# Designing a minibinder against a Microbacterium DUF3515 family protein

The target is a DUF3515 family protein from Microbacterium, possibly just one domain of it.

Target sequence: MPFRRLAAAACVLTALVLSGCSSTVSLEPAKDANNPLCAEVTVRLPDAVAGQDRRWTDAQATGAWGDPTTVLLSCGVAVPGPTAELQCVTLEGIDWLVDPKQEPWMRMTTYGRDPAVQVFVDTTKVSADAVLANTGIVSGVQSIPKTSECIAPDAEPKGFVE

Starting binder: GEKERAEEILEKFKRLAEETEPEMEALGVKDVPEEERKQLEKTLEAMLQIALRDPEVSPDQVVLEIWKNIRDPRVSLEEGTEFLERFVARQ

Computed backbone of the complex, before any changes:
């Protein structure tokens, strides 16, 4: 009888934990997620971004918003090398490489910061600009030292000669 | 103060640890290389110091991030609790 009672109690506790965890977004940590500089990012992640409420995640150095999920964040992803193929967008002194290959989801990865932060956004539901401009995300990423910058080939104005 | 804020974080973490103990026991404790454990301790220390310095950082958010760091790479909840207790004692 004691073993069956212990098993029943364990099942009840397990069911409660699983029920809570069923609302958790299951993710994989990035390769460099255990970087102390990712703490600067993750402790500043907002309770909501672009009108999407924060959800729990079960992986180190990650964030998720929306139900169903519309914004994902991961700190410690592969640091991008120089590239001519991806557009670089600068917001609040943060350079982001923008990868549209999985449209309507856009993948945006910091350039020139180690560890790198990646944001993955469903653009049918939320504005990528609103996500990248979020004060908590900006503050967290800005805490990672910048070691290089995007080089914009046509950074100077063109085509308007008076 | 900083002591009271550190105590708040510790108490919230203990509550979360109690709620999640069956899940964490089921996962087991991973044999974490010493260098990775040192990195984890640096990461947890960074989270706690940021929380004490920045009043806009949510204690609930810090607790969640500490929990995720302990869960992966899967050090024990007891070890994580002891680390936080030592941190609070230094404040």
């Amino acid at each position: 009888m004691p073993f069956r009672r212990l098993a029943a109690a364990a099942c009840v506790l397990t069911a409660l934990v699983l029920s809570g965890c069923s609302s958790t977004v299951s993710l994989e940590p990035a390769k460099d997620a255990n970087n102390p500089l990712c703490a600067e990012v993750t402790v500043r992640l907002p309770d909501a971004v672009a009108g999407q409420d924060r959800r729990w995640t079960d992986a180190q150095a990650t964030g998720a918003w929306g139900d169903p999920t519309t914004v994902l964040l991961s700190c410690g992803v592969a640091v991008p090398g120089p590239t001519a193929e991806l557009q670089c967008v600068t917001l609040e002194g943060i350079d982001w490489l923008v990868d549209p290959k999985q449209e309507p989801w856009m993948r945006m990865t910091t350039y020139g910061r180690d560890p790198a932060v990646q944001v993955f956004v469903d653009t049918t539901k939320v504005s990528a600009d609103a996500v990248l401009a979020n004060t908590g995300i900006v503050s967290g990423v800005q805490s990672i030292p910048k070691t290089s910058e995007c080089i914009a080939p046509d950074a100077e104005p063109k085509g308007f000669v008076e | 103060g900083e002591k009271e804020r550190a105590e708040e974080i510790l108490e919230k973490f203990k509550r979360l640890a109690e709620e999640t103990e069956p899940e964490m026991e089921a996962l087991g404790v991973k044999d974490v290389p010493e260098e990775e454990r040192k990195q984890l301790e640096k990461t947890l220390e960074a989270m706690l110091q940021i929380a004490l310095r920045d009043p806009e950082v949510s204690p609930d958010q810090v607790v969640l991030e500490i929990w995720k760091n302990i869960r992966d790479p899967r050090v024990s909840l007891e070890e994580g609790t002891e680390f936080l207790e030592r941190f609070v004692a230094r404040q």

Every structure and effect on binding described here is a computed prediction, not a measurement.

## Step 1: Glu19 to Arg, Glu65 to Arg

With arginine in place of the binder's Glu19 and Glu65, predicted affinity is far lower than for the starting design, our first baseline. Glu19, in helix 1, only grazes the target. Glu65, in helix 3, packs against target Thr42 and Val43 and forms a salt bridge with Arg54. Reversing that charge could cause repulsion, but the variant has no reliable pose and the mutations cannot be separated.

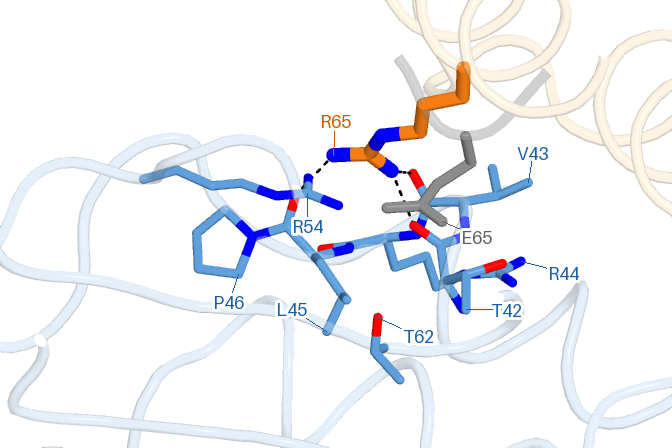
Glu65 to Arg near target Thr42, Val43 and Arg54, with the old side chain gray, the new one orange and target residues blue. Only one of the repeated predictions is pictured each time, with dashes for its possible hydrogen bonds; the text follows the consensus of the predictions, so the two can differ.

## Step 2: Asp54 to Ser, Lys68 to Gly

Serine in place of loop residue Asp54, with glycine in place of Lys68 in helix 3, is predicted to impair binding severely. A salt bridge to target Arg44 becomes a hydrogen bond, while glycine loses the lysine's hydrogen bonds to target Thr57 and the Thr62 backbone. The pose shifts, and either loss could be responsible.

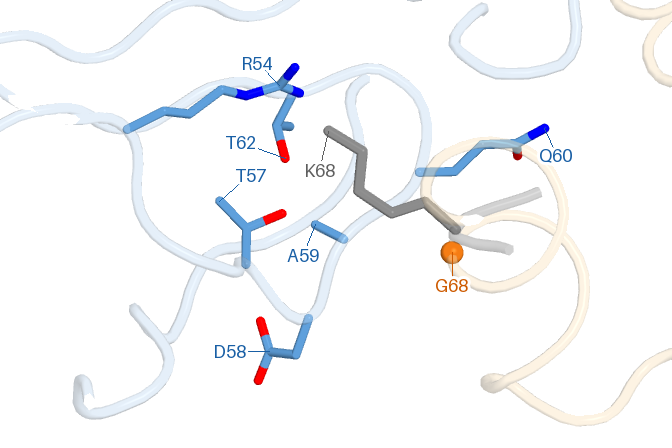
Lys68 to Gly, with target Arg54, Thr57 and Thr62.

## Step 3: Ile50 to His, Gln61 to Ser

Histidine in place of Ile50 and serine in place of Gln61 together rank far lower. In the baseline, Ile50 of helix 2 covers target Ala39, Glu40 and Val43. Gln61 of helix 3 also meets Val43, and hydrogen-bonds to target Arg54 and the Thr42 backbone. No dependable pose emerges; histidine may be too polar, or serine too short.

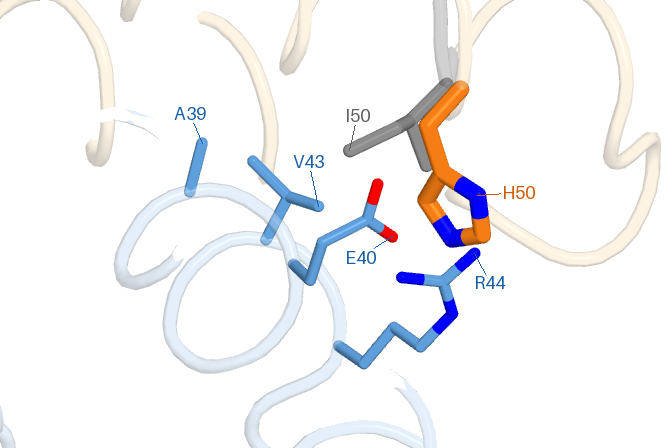
Ile50 to His, laid onto the earlier design's pose, with target Ala39, Glu40 and Val43.

## Step 4: Gln39 to Val, Thr43 to Ile

Valine in place of Gln39 and isoleucine in place of Thr43, both in helix 2, are computed to be strongly unfavorable. Both new side chains pack against target Asn34, and isoleucine keeps the threonine's contact with Pro36. However, the pose moves, and binder Glu36 and Gln61 lose hydrogen bonds to target Asn34 and Thr42. Added nonpolar contact apparently fails to compensate.

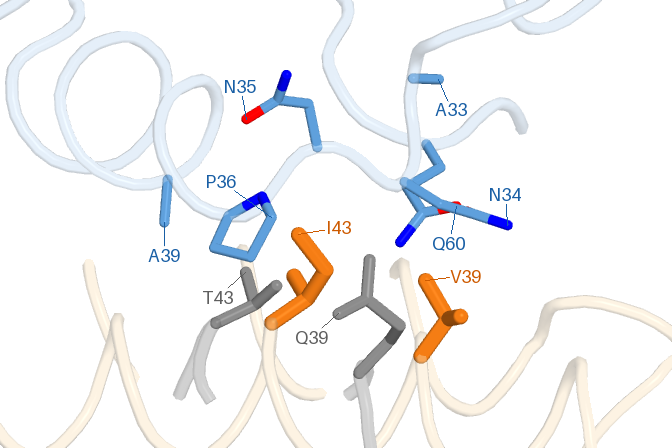
Thr43 to Ile and Gln39 to Val, with target Asn34, Asn35 and Pro36.

## Step 5: Arg71 to His

Histidine in place of Arg71, in helix 3, lowers predicted affinity. Both side chains merely brush target Asp58, although arginine's charge should suit an aspartate better. Elsewhere, two hydrogen bonds appear while packing on target Pro36 and Val43 thins, so the contacts give no clear explanation.

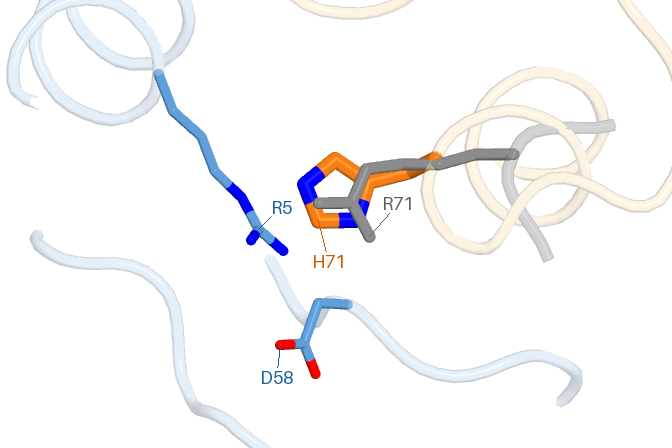
Arg71 to His, with the old binder laid onto the new pose, near target Arg5 and Asp58.

## Step 6: Thr43 to Val

Valine in place of Thr43 is predicted to be damaging. Packing moves from target Pro36 to Asn34. Binder Glu36 loses its backbone hydrogen bond, and binder Gln61 exchanges target Thr42 and Val43 for Asp47. Valine is about the size of threonine, which suggests that the hydroxyl matters.

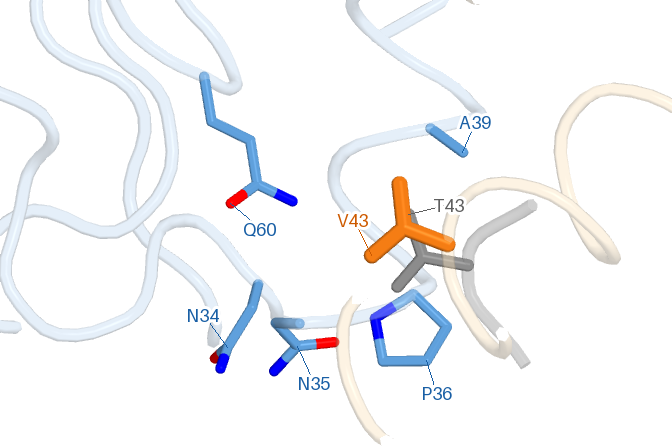
Thr43 to Val, with target Asn34, Pro36 and Ala39.

## Step 7: Val62 to His

Histidine in place of Val62, in helix 3, ranks far below the baseline. The valine rests against target Val43, a simple hydrophobic pairing. A larger, polar ring probably fits poorly there, though the variant yields no trustworthy pose to inspect.

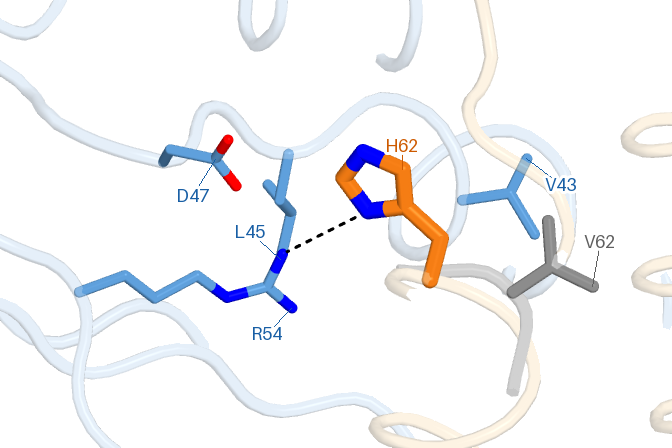
Val62 to His, with target Val43, Leu45, Asp47 and Arg54.

## Step 8: Asp31 to Glu

Glutamate in place of loop residue Asp31 is predicted to improve binding. The mutation keeps the charge and adds one methylene group. Neither residue touches the target consistently, so the contacts do not explain the gain. This design becomes the baseline.

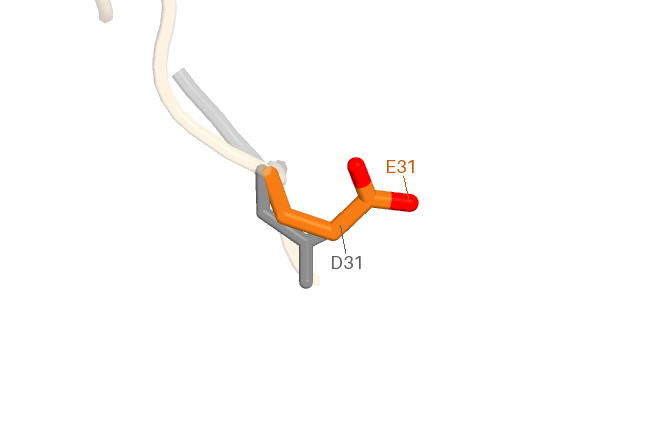
Asp31 to Glu, with no target residue close enough to be drawn.

## Step 9: Thr20 to Asn, Glu36 to Arg

For asparagine in place of Thr20 and arginine in place of Glu36, predicted affinity is lower. Position 20, in helix 1, has no lasting target contact either way. In helix 2, Glu36 makes a backbone hydrogen bond to target Asn34, whereas arginine only skims that residue. Binder Arg71 also loses the salt bridge it makes to target Asp58 in this baseline. These losses may matter, but neither mutation is tested alone.

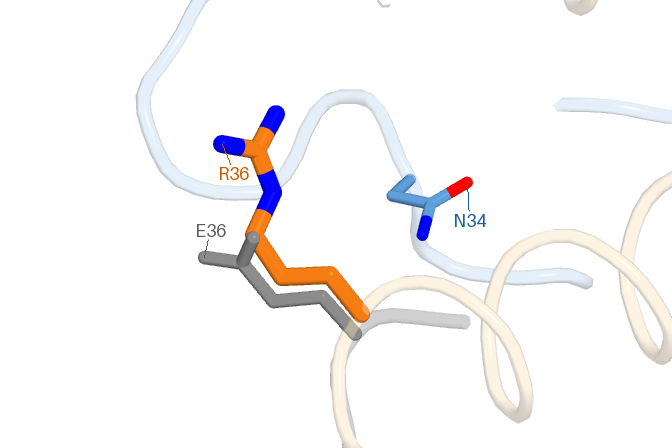
Glu36 to Arg, beside target Asn34.

## Step 10: Gln39 to Gly

Glycine in place of Gln39 is computed to be unfavorable. In this baseline, the glutamine hydrogen-bonds to the backbone of target Asn34 and packs against Asn34 and Pro36. Glycine, lacking a side chain, hardly reaches Asn34, and the salt bridge to target Asp58 also disappears. The likely cost is removing a side chain that is engaged here.

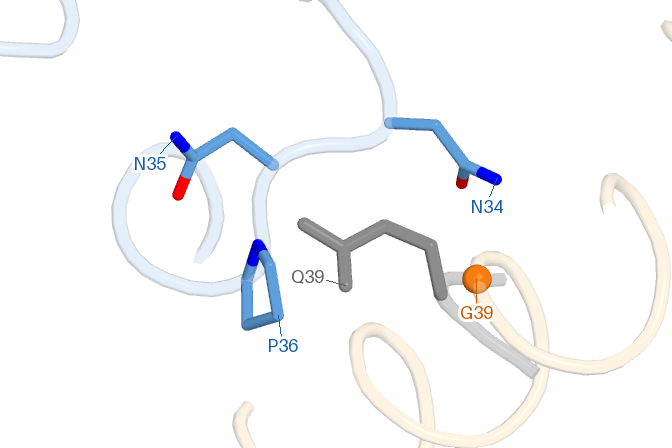
Gln39 to Gly, with target Asn34, Asn35 and Pro36.

## Step 11: Glu65 to Leu

Leucine in place of Glu65 makes predicted affinity much lower. Leucine still meets target Val43 but gives up Thr42 and the Arg54 salt bridge, and helix 2 loses contacts with target Asn34 and Pro36. Together with step 1, this suggests that the position needs its negative charge.

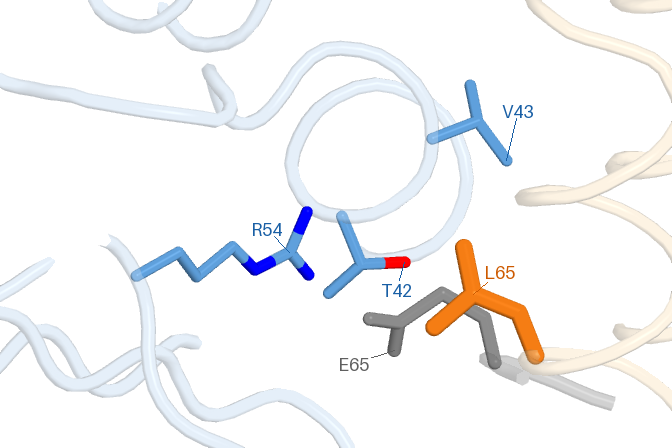
Glu65 to Leu, with target Thr42, Val43 and Arg54.

## Step 12: Gln39 to Glu

Glutamate in place of Gln39 is predicted to be highly damaging. The hydrogen bond to the target's Asn34 backbone vanishes, leaving only glancing contact with Asn34 and Pro36, and binder Asp72 loses its bond to target Gln60. Glutamate cannot donate a hydrogen bond as glutamine does. Since glycine costs less, the added charge may itself be unwelcome.

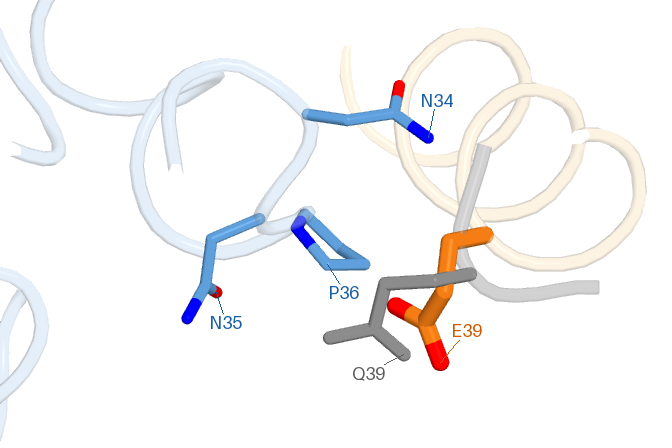
Gln39 to Glu, with target Asn34, Asn35 and Pro36.

## Step 13: Leu40 to Met

Methionine in place of Leu40, in helix 2, ranks lower. Leucine lightly touches target Asn34 and Gln60, and methionine only Asn34. Binder Lys68 gains packing on target Ala59, but Glu36 and Arg71 lose their bonds to target Asn34 and Asp58. The effect therefore seems indirect.

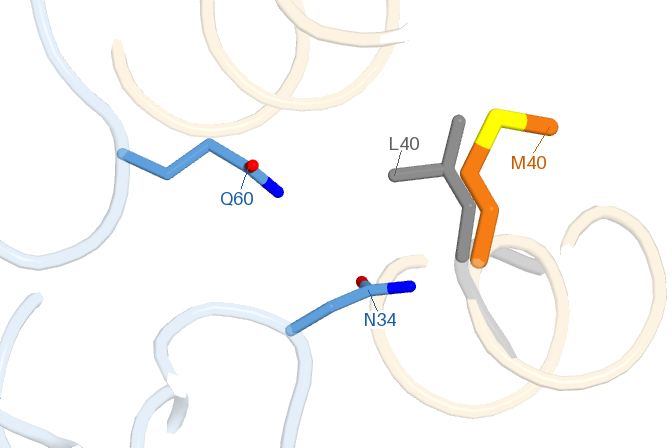
Leu40 to Met, with target Asn34 and Gln60.

## Step 14: Leu64 to Arg

Arginine in place of Leu64, in helix 3, is predicted to be advantageous. The leucine has no stable target contact in this baseline, whereas arginine packs against target Trp56. Its long chain and flat, charged tip suit an aromatic ring, which may explain the gain, even though binder Gln39 stops packing on target Asn34 and Pro36. Arg64 joins Glu31 in the baseline.

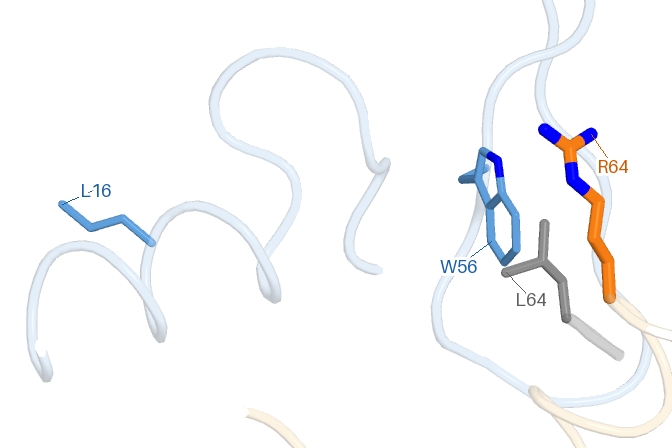
Leu64 to Arg, with target Leu16 and Trp56.

## Step 15: Gln61 to Tyr, Arg71 to Tyr

Tyrosine in place of both Gln61 and Arg71 is predicted to impair binding. Tyr61 reaches target Asp47, Arg54 and Trp56, but abandons Val43 and the backbone hydrogen bonds to Thr42 and Leu45. Tyr71 still packs against target Asp58, without arginine's salt bridge or hydrogen bond. The new ring contacts seem a poor trade, though the cost cannot be assigned to either mutation.

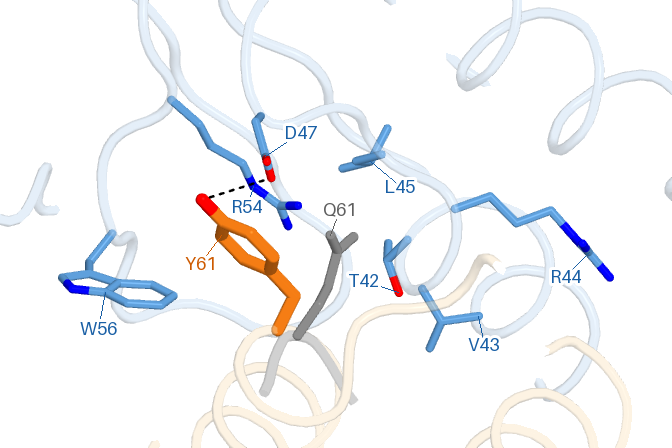
Gln61 to Tyr, with target Thr42, Val43, Leu45, Asp47, Arg54 and Trp56.

## Step 16: Gln39 to Gly, Pro73 to Leu

With glycine in place of Gln39 and leucine in place of Pro73, predicted affinity is higher. Leu73, in helix 3, packs against target Gln60, where proline made no consistent contact. Gln39 now only grazes the target, so removing it may cost less than in step 10. Binder Leu40 gains a backbone hydrogen bond to target Asn34, and binder Lys68 moves away from the like charge of target Arg54. The gain belongs to the pair, and both mutations enter the baseline.

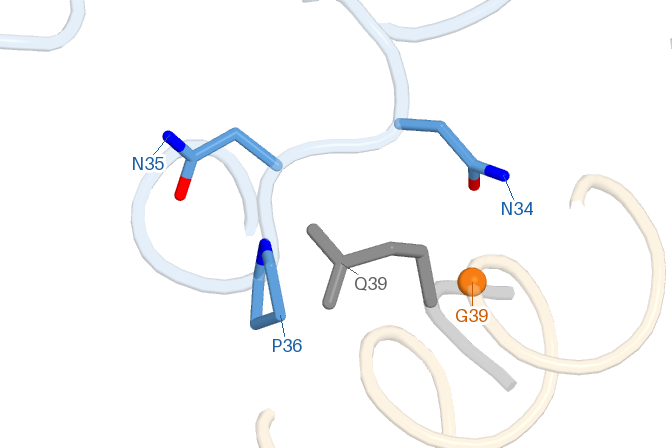
Gln39 to Gly, with target Asn34, Asn35 and Pro36.

## Step 17: Thr43 to Trp

Tryptophan in place of Thr43 is computed to be very unfavorable. The threonine now hydrogen-bonds to the backbone of target Asn34. Tryptophan packs against target Ala39 instead, and binder Leu40 also loses its bond to Asn34. As with valine and isoleucine, the missing hydroxyl is a plausible cause, here perhaps compounded by bulk.

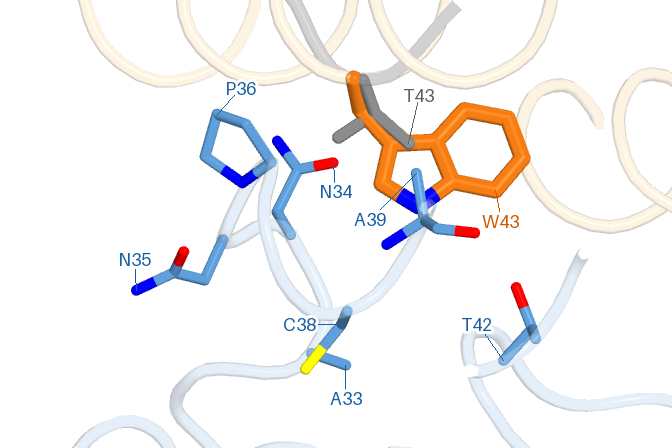
Thr43 to Trp, with target Asn34, Pro36, Ala39 and Thr42.

## The resulting design

The best design comes from step 16 and carries Glu31, Gly39, Arg64 and Leu73. Its predicted affinity is far higher than that of the starting binder, and its interface is modelled with confidence.

Final binder: GEKERAEEILEKFKRLAEETEPEMEALGVKEVPEEERKGLEKTLEAMLQIALRDPEVSPDQVVREIWKNIRDLRVSLEEGTEFLERFVARQ

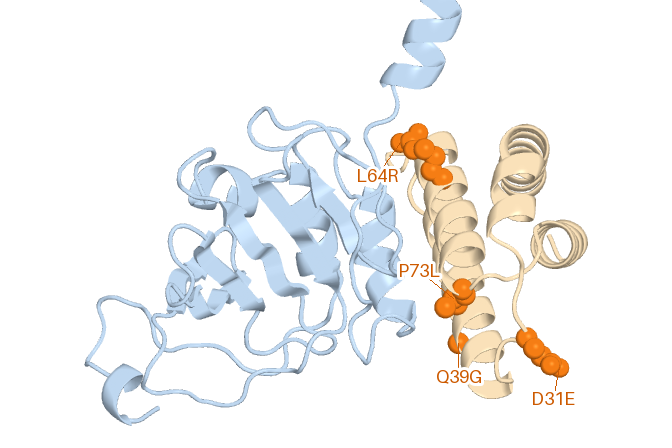
The final complex, with the target pale blue, the binder pale orange and the side chains that differ from the start as orange spheres.

## What the target wants from a binder

The predictions favor a nonpolar core around target Ala39 and Val43, supplied by binder Met47, Ile50, Val57 and Val62. Charged partners surround it: binder Glu65 pairs with target Arg54, Asp54 with Arg44, Arg53 with Glu40, and Arg64 with Asp47. Arg64, Trp67 and Lys68 cover target Trp56, while Asn69, Asp72 and Leu73 meet target Gln60.

The modelled interface also favors well-placed hydrogen bonds. Binder position 43 appears to need a small side chain with a hydroxyl, helping Glu36 and Leu40 hold target Asn34. Gln61 reaches the backbone of target Thr42 and Leu45.

The predictions argue against removing the charge of binder Glu65, or placing histidine at 62 or 71, glutamate at 39, or a hydrophobic residue at 43. Glycine at 39 depends on context: it ranks lower alone, but higher alongside Leu73 once Arg64 is present.